Biochemist: The target is a Micrococcaceae protein with an antitoxin Xre/MbcA/ParS-like toxin-binding domain, and the binder is a nanobody, both numbered sequentially along the chain shown.

Target: MPTEPYRSPIPPQLWDAIRDEFGLPALGQVRDRLEAGSPYPEPVLRQLVRVFIDEGTFCPGFQFLPDMSLNPVVVDLFHRAVELKIPHNYFALWMVTPCHVLDGARPVNRCQEKHGPALLAAMESTVARAVA

Starting nanobody: EVQLVESGGGLVRAGGSLRLSCAASLRNPGIVILFMGWFRQDPGKEREFVAAITSINGSTSYPDSVKGRFTISKDNARNAVYLQMNNLKPEDTAVYYCAVYVLDFARPEFYYYWGQGTQVTVSS

In silico complex, binder last:
Amino acid sequence: MPTEPYRSPIPPQLWDAIRDEFGLPALGQVRDRLEAGSPYPEPVLRQLVRVFIDEGTFCPGFQFLPDMSLNPVVVDLFHRAVELKIPHNYFALWMVTPCHVLDGARPVNRCQEKHGPALLAAMESTVARAVA
Amino acid sequence: EVQLVESGGGLVRAGGSLRLSCAASLRNPGIVILFMGWFRQDPGKEREFVAAITSINGSTSYPDSVKGRFTISKDNARNAVYLQMNNLKPEDTAVYYCAVYVLDFARPEFYYYWGQGTQVTVSS
């Protein structure tokens, strides 16, 4: 009987929740849409939040605005996450989980320009408390 | 670290009901609970998933073996999860474990934390 934590694969129920609320298109689908709509898709492709599920790569739908462009708040936040060495799957799951520093709000529900600095501070605070 | 305290197990006749409780206490604010749930294990068998409720949107999931009979719920204020087990059958006899699945930013890994287990025995 294990009494200590042990590493385990991410349960599919978490990805199902993201897919149901936000969509979770495969990277190939996203690439095809970007290439059809832009002569220069590579800069956008490099900014994508990606999650890795088994052998597949998927792009959480919360990063897209209604016109399918990337939400710049998410782009900036993810760029900072990469600098902090936060893995892609961790970032995506943090984005959709209630955060105490945000008064119980999920980061995904605070992705407006006016909230950008508070989101960055919340993510950095979470990492700092984990290390402390 | 996460500590889990389970209660509510016992002996019940087939067709009866039990309600399991599990309270989680977090000591490290860098730990993010992604879901809470219940697993069960018979002696000599692998641990079986029973129920989960996600932190993302509160969605629940169950295997077919318990769907319609078991209900998971949570109390966010207490960091607690409950399993209401109705119409119990002898095959539900097992040790039931509370589990939380977490993201720990200090060690960027995903972990289960487990309770000590509570025995549920369903007599015919």

Which part of the target are we looking at?

Structural biologist: A site with helical residues such as Leu14, Ala17, Tyr90, Leu93 and Thr126, and loop residues such as Pro9, Pro11, Thr97 and Arg106. All structures and effects here are computed, not measured, by comparing how predicted interfaces score. Each mutant is built on the best design so far, the reference.

Biochemist: What does S55A/Y101Q do, in CDR2 and CDR3?

Structural biologist: The starting nanobody has no reliable placement, so neither old residue has known partners. The mutant is inferior by the score. It also fails to dock convincingly, leaving no contacts to explain why.

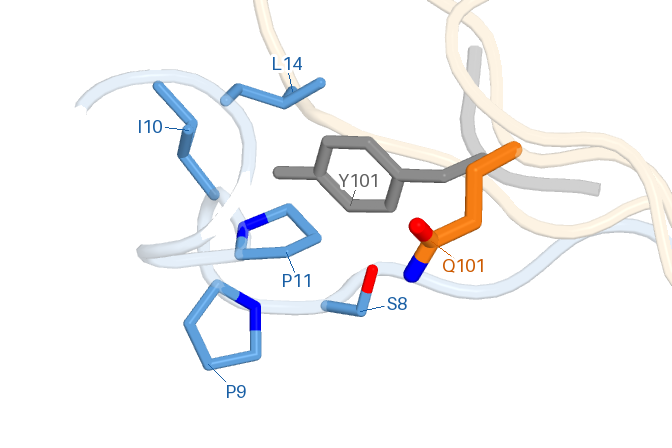
Y101Q near target Pro9, Pro11 and Leu14, with the old side chain gray, the new one orange and target residues blue. Here and below, any dashes link polar atoms that lie close in one sampled model; only those that persist from model to model count as bonds in the text.

Biochemist: And Y111R, in CDR3?

Structural biologist: Tyr111 likewise has no assignable partners. The swap is predicted to be very helpful, and this mutant becomes the reference. The nanobody now settles on the target, yet Arg111 makes no consistent contact. The effect may be indirect, perhaps through the loop's shape.

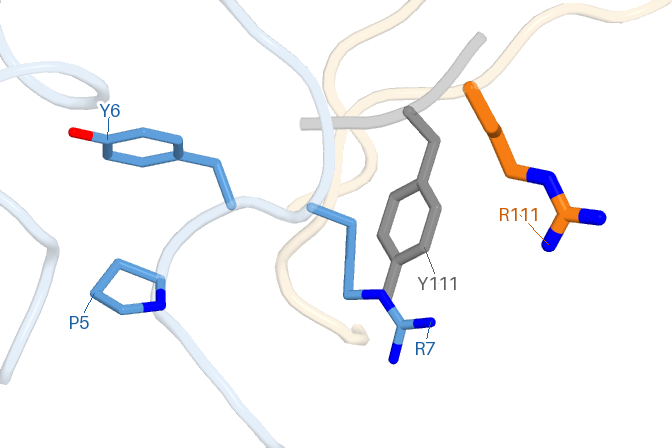
Y111R with target Pro5, Tyr6 and Arg7.

Biochemist: What about N57I, in CDR2?

Structural biologist: Asn57 only grazes target Ala17 and Glu21. By the score, the mutant is inferior. Ile57 rests against both, so closer contact is not necessarily better. A hydrophobic group may be a poor neighbor for a carboxylate that prefers water.

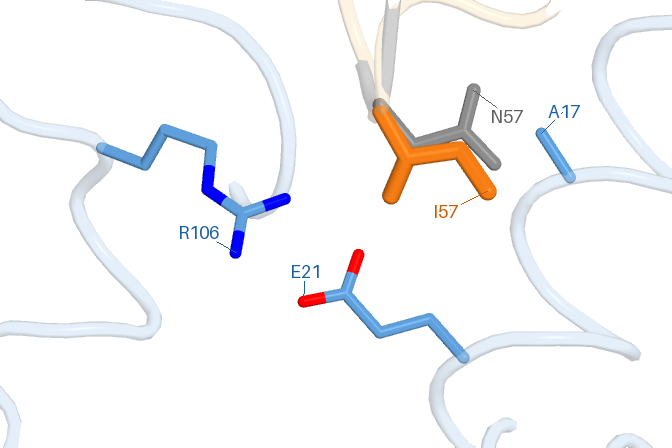
N57I beside target Ala17, Glu21 and Arg106.

Biochemist: How does V32I/P108E fare?

Structural biologist: Val32 in CDR1 lies against target Thr97, and Pro108 in CDR3 against Tyr90. The pair is superior by the score and joins the reference. Ile32 reaches Trp94 as well as Thr97, Glu108 stays on Tyr90, and binder Phe35 picks up Gln13. Isoleucine's extra carbon plausibly fills space beside the tryptophan, but neither swap can take the credit alone.

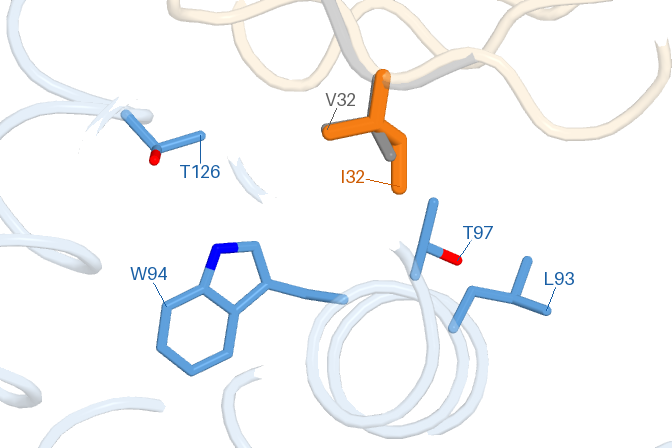
V32I among target Leu93, Trp94, Thr97 and Thr126.

Biochemist: What happens with L103P, in CDR3?

Structural biologist: Leu103 leans on target Tyr90. The swap is predicted to be very harmful. Pro103 still touches that ring, but the nanobody shifts. Binder Phe35 loses Gln13 and Leu14, and Ile56 loses its backbone hydrogen bond to Arg106. New contacts, from binder Asn28 to Ser125, Ile32 to Tyr90 and Thr54 to Leu14, do not compensate. Proline's constrained backbone probably reshapes the loop.

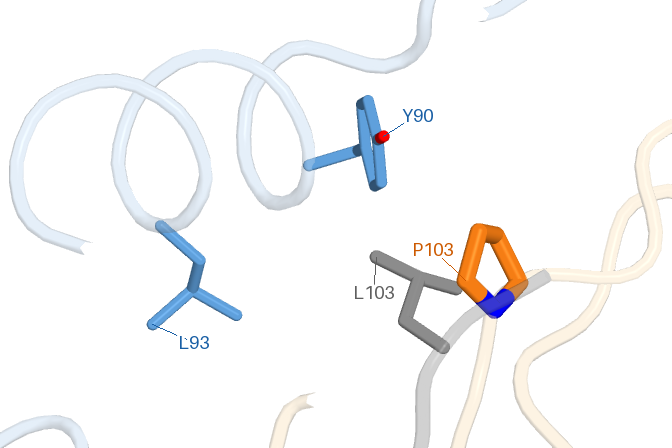
L103P with target Tyr90 and Leu93.

Biochemist: And I56Y, in CDR2?

Structural biologist: Besides that bond to Arg106, Ile56 nestles against target Leu14, Ala17 and Val96. This mutant is far inferior by the score, and no dependable docking remains. A long, rigid aromatic side chain is probably too large for that hydrophobic spot.

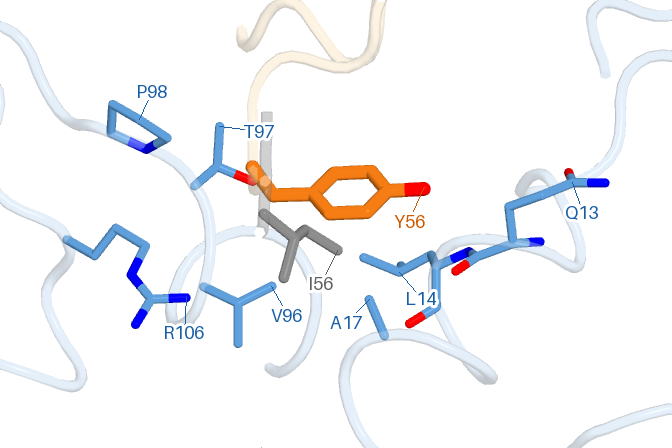
I56Y near target Leu14, Ala17, Val96 and Arg106.

Biochemist: What comes of L34K/Y101R?

Structural biologist: Leu34 in CDR1 contacts target Leu14 and Leu93, while Tyr101 lies on Pro11 and hydrogen-bonds to the Pro9 backbone. Together the swaps are predicted to be severely harmful, and the placement becomes uncertain. Burying lysine between leucines should be costly, and arginine gives up the ring against proline, so either could be responsible.

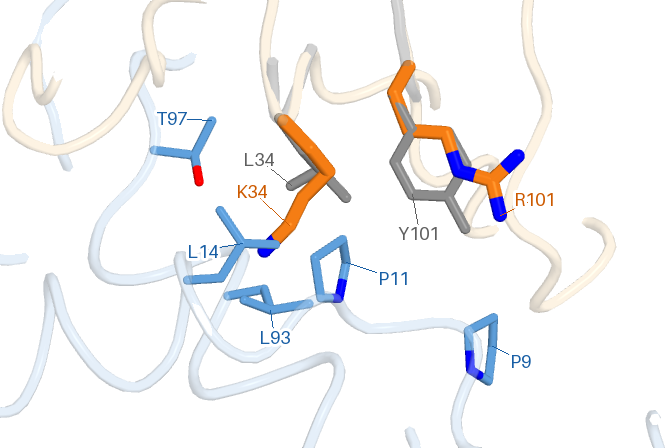
L34K/Y101R laid onto the earlier design's pose, with target Pro9, Pro11, Leu14 and Leu93.

Biochemist: How about Y101G/F110W, both in CDR3?

Structural biologist: Tyr101 has the contacts just described, and Phe110 fits against target Pro9, Ile10, Tyr90 and Leu93. The score puts this mutant far below the reference, with no trustworthy binding mode. Glycine removes a side chain and loosens the loop, while tryptophan may overfill phenylalanine's space. Their effects cannot be separated.

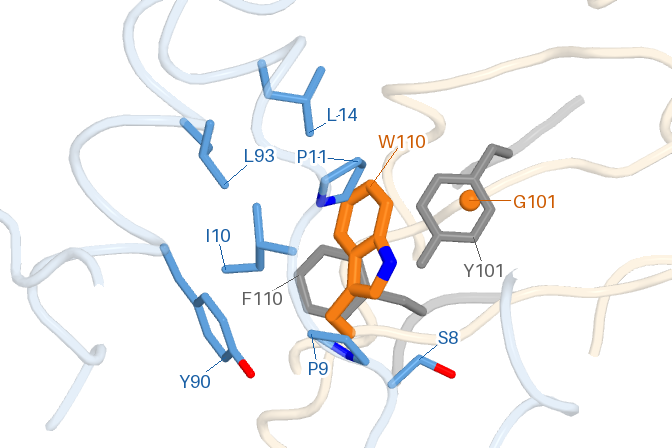
Y101G/F110W with target Pro9, Ile10, Pro11, Tyr90 and Leu93.

Biochemist: What does T54I do, in CDR2?

Structural biologist: Thr54 just brushes target Leu14. The swap is predicted to be helpful and is carried forward. Ile54 settles against Gln13, which binder Phe35 no longer contacts. Isoleucine keeps threonine's branched shape but offers more nonpolar surface, which likely suits the carbon stretch of the glutamine side chain.

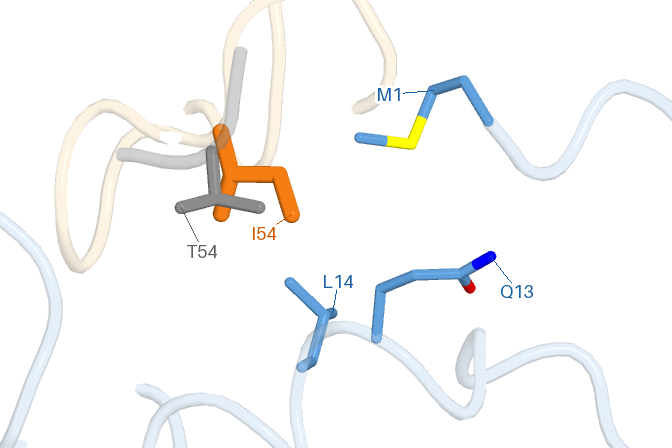
T54I beside target Gln13 and Leu14.

Biochemist: And N57E?

Structural biologist: Asn57 makes only glancing contact with target Ala17. By the score, the mutant is markedly inferior. Glu57 presses on Ala17 and brings negative charge toward the target's Asp20 and Glu21, so repulsion is plausible. Taken with isoleucine, this suggests a position best left small, polar and uncharged.

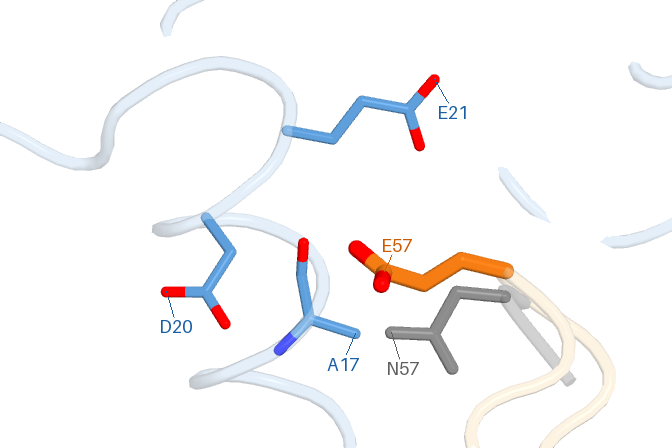
N57E near target Ala17, Asp20 and Glu21.

Biochemist: What about I56L?

Structural biologist: Ile56 still sits against target Leu14, Ala17 and Val96, its backbone bonded to Arg106. The swap is predicted to be harmless but brings no clear gain, so isoleucine stays. Leu56 trades Leu14 for Ile18 and keeps the rest. Given the tyrosine result, size and aliphatic character seem to matter more than exact branching.

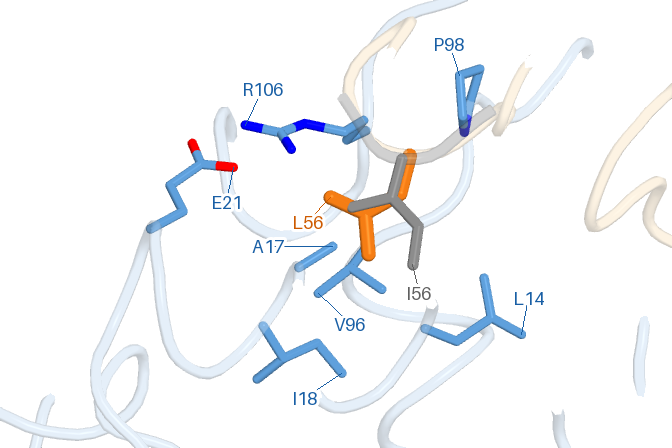
I56L among target Leu14, Ala17, Ile18, Val96 and Arg106.

Biochemist: How does S55I, next door, compare?

Structural biologist: Ser55 skims target Thr97 and Pro98. The mutant is inferior by the score. Ile55 lies against Pro98 and binder Asn57 against Ala17, but Ile56 loses its hydrogen bond to Arg106. The added bulk may nudge the loop out of position.

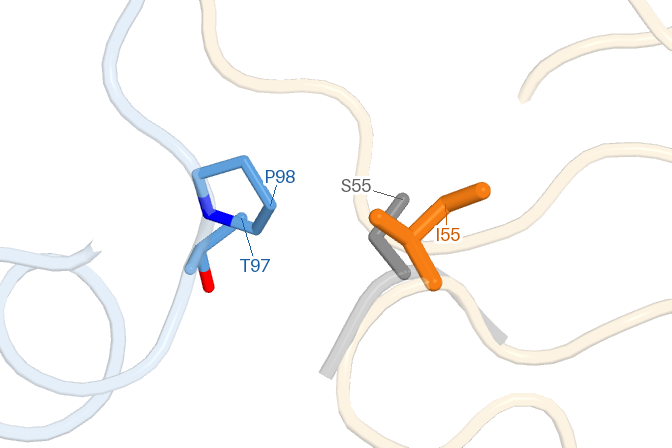
S55I with target Thr97 and Pro98.

Biochemist: What happens with I54Q/F105T?

Structural biologist: Ile54 rests on target Gln13, and Phe105 in CDR3 spans Ile86, Tyr90, Trp94 and Thr126. The combination is predicted to be highly harmful, leaving the nanobody without a settled position. Threonine probably cannot fill the space the ring occupies, though putting a polar side chain at 54 may also contribute.

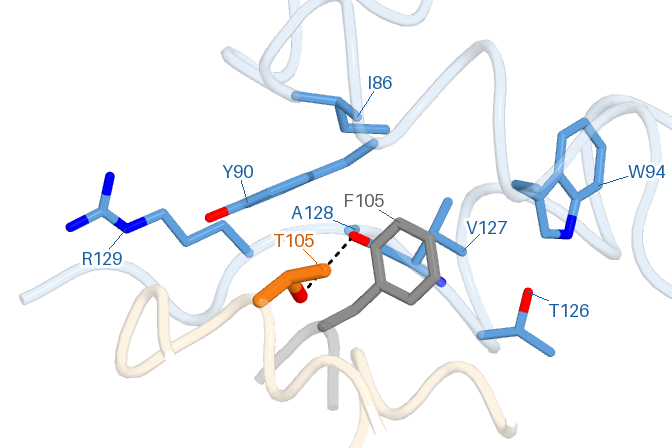
F105T near target Ile86, Tyr90, Trp94 and Thr126.

Biochemist: And N28S/F35I, both in CDR1?

Structural biologist: Asn28 touches target Arg129, and Phe35 now touches Pro2. This mutant is superior by the score and becomes the reference. Ser28 has no lasting partner, and Ile35 only grazes Pro11 and Leu14. Elsewhere, binder Gly30 gains a backbone-to-backbone hydrogen bond with Thr126, and framework Asn76 meets Gly104. Smaller side chains may let the nanobody seat better, though neither swap is tested alone.

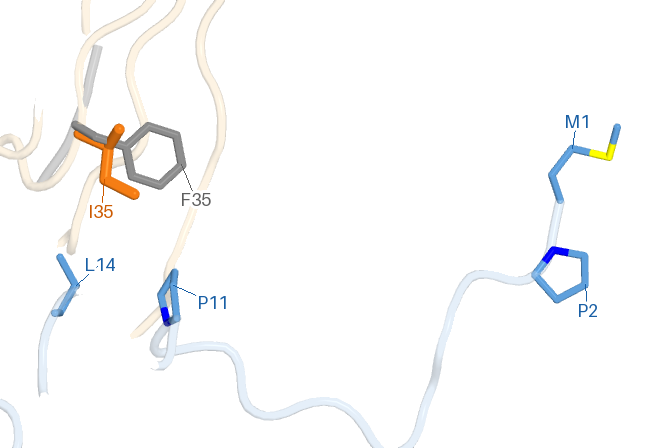
F35I with target Pro2, Pro11 and Leu14.

Biochemist: What does L34I/E108F do?

Structural biologist: Leu34 bridges target Leu14 and Leu93, and the Glu108 backbone hydrogen-bonds to Tyr90. The pair is predicted to be very harmful. Ile34 keeps only Leu14, while Phe108 lies against Ile86, Pro87 and Tyr90 without the hydrogen bond. The new packing apparently cannot offset those losses, and either swap could be the main cause.

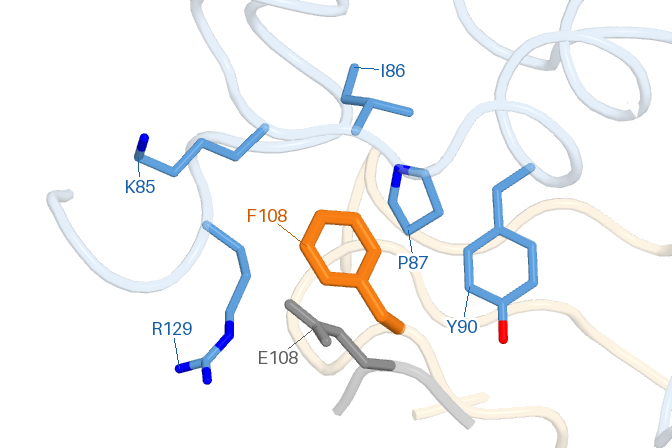
E108F near target Ile86, Pro87 and Tyr90.

Biochemist: Which design comes out best overall?

Structural biologist: The one carrying N28S/V32I/F35I/T54I/P108E/Y111R. It is far superior to the start by the score, and its interface is predicted with confidence.

Final nanobody: EVQLVESGGGLVRAGGSLRLSCAASLRSPGIIILIMGWFRQDPGKEREFVAAIISINGSTSYPDSVKGRFTISKDNARNAVYLQMNNLKPEDTAVYYCAVYVLDFAREEFRYYWGQGTQVTVSS

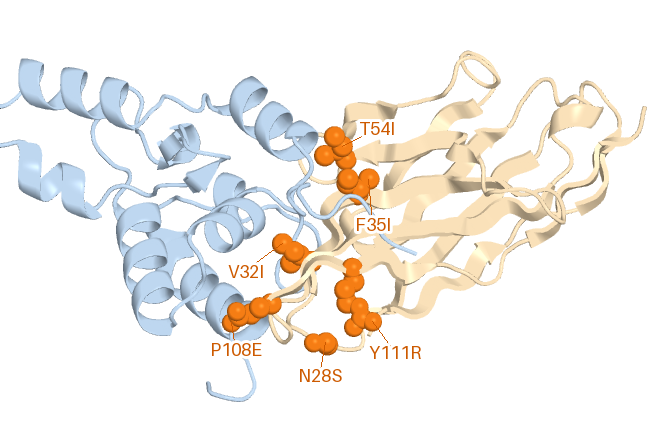
The whole final complex, with the target pale blue, the binder pale orange and side chains that differ from the start as orange spheres.

Biochemist: So what does this target want from a binder?

Structural biologist: The predictions favor a hydrophobic interface held in register by backbone hydrogen bonds. In CDR3, that means leucine at 103 against target Tyr90 and aromatic rings around it: Tyr101 on Pro11, Phe105 on Tyr90 and Val127, and Phe110 against Pro9, Ile10, Tyr90 and Leu93. The case for each ring rests on its contacts and on paired swaps. Arginine is favored over tyrosine at 111, despite having no steady partner.

In CDR1 and CDR2, the predictions favor medium aliphatic side chains: Ile32 on target Trp94 and Thr97, Leu34 on Leu14 and Leu93, Ile54 on Gln13, and isoleucine or leucine at 56 against Ala17 and Val96. The hydrogen bonds to preserve link binder Gly30 to Thr126, Ile56 to Arg106, Tyr101 to Pro9, Phe105 to Arg129 and Glu108 to Tyr90.

They disfavor proline at 103, tyrosine at 56, bulk at 55, hydrophobic or acidic replacements at 57 and, less certainly, charge at 34 or 101. Extra contact is not expected to help when it costs the fit of the surrounding loop.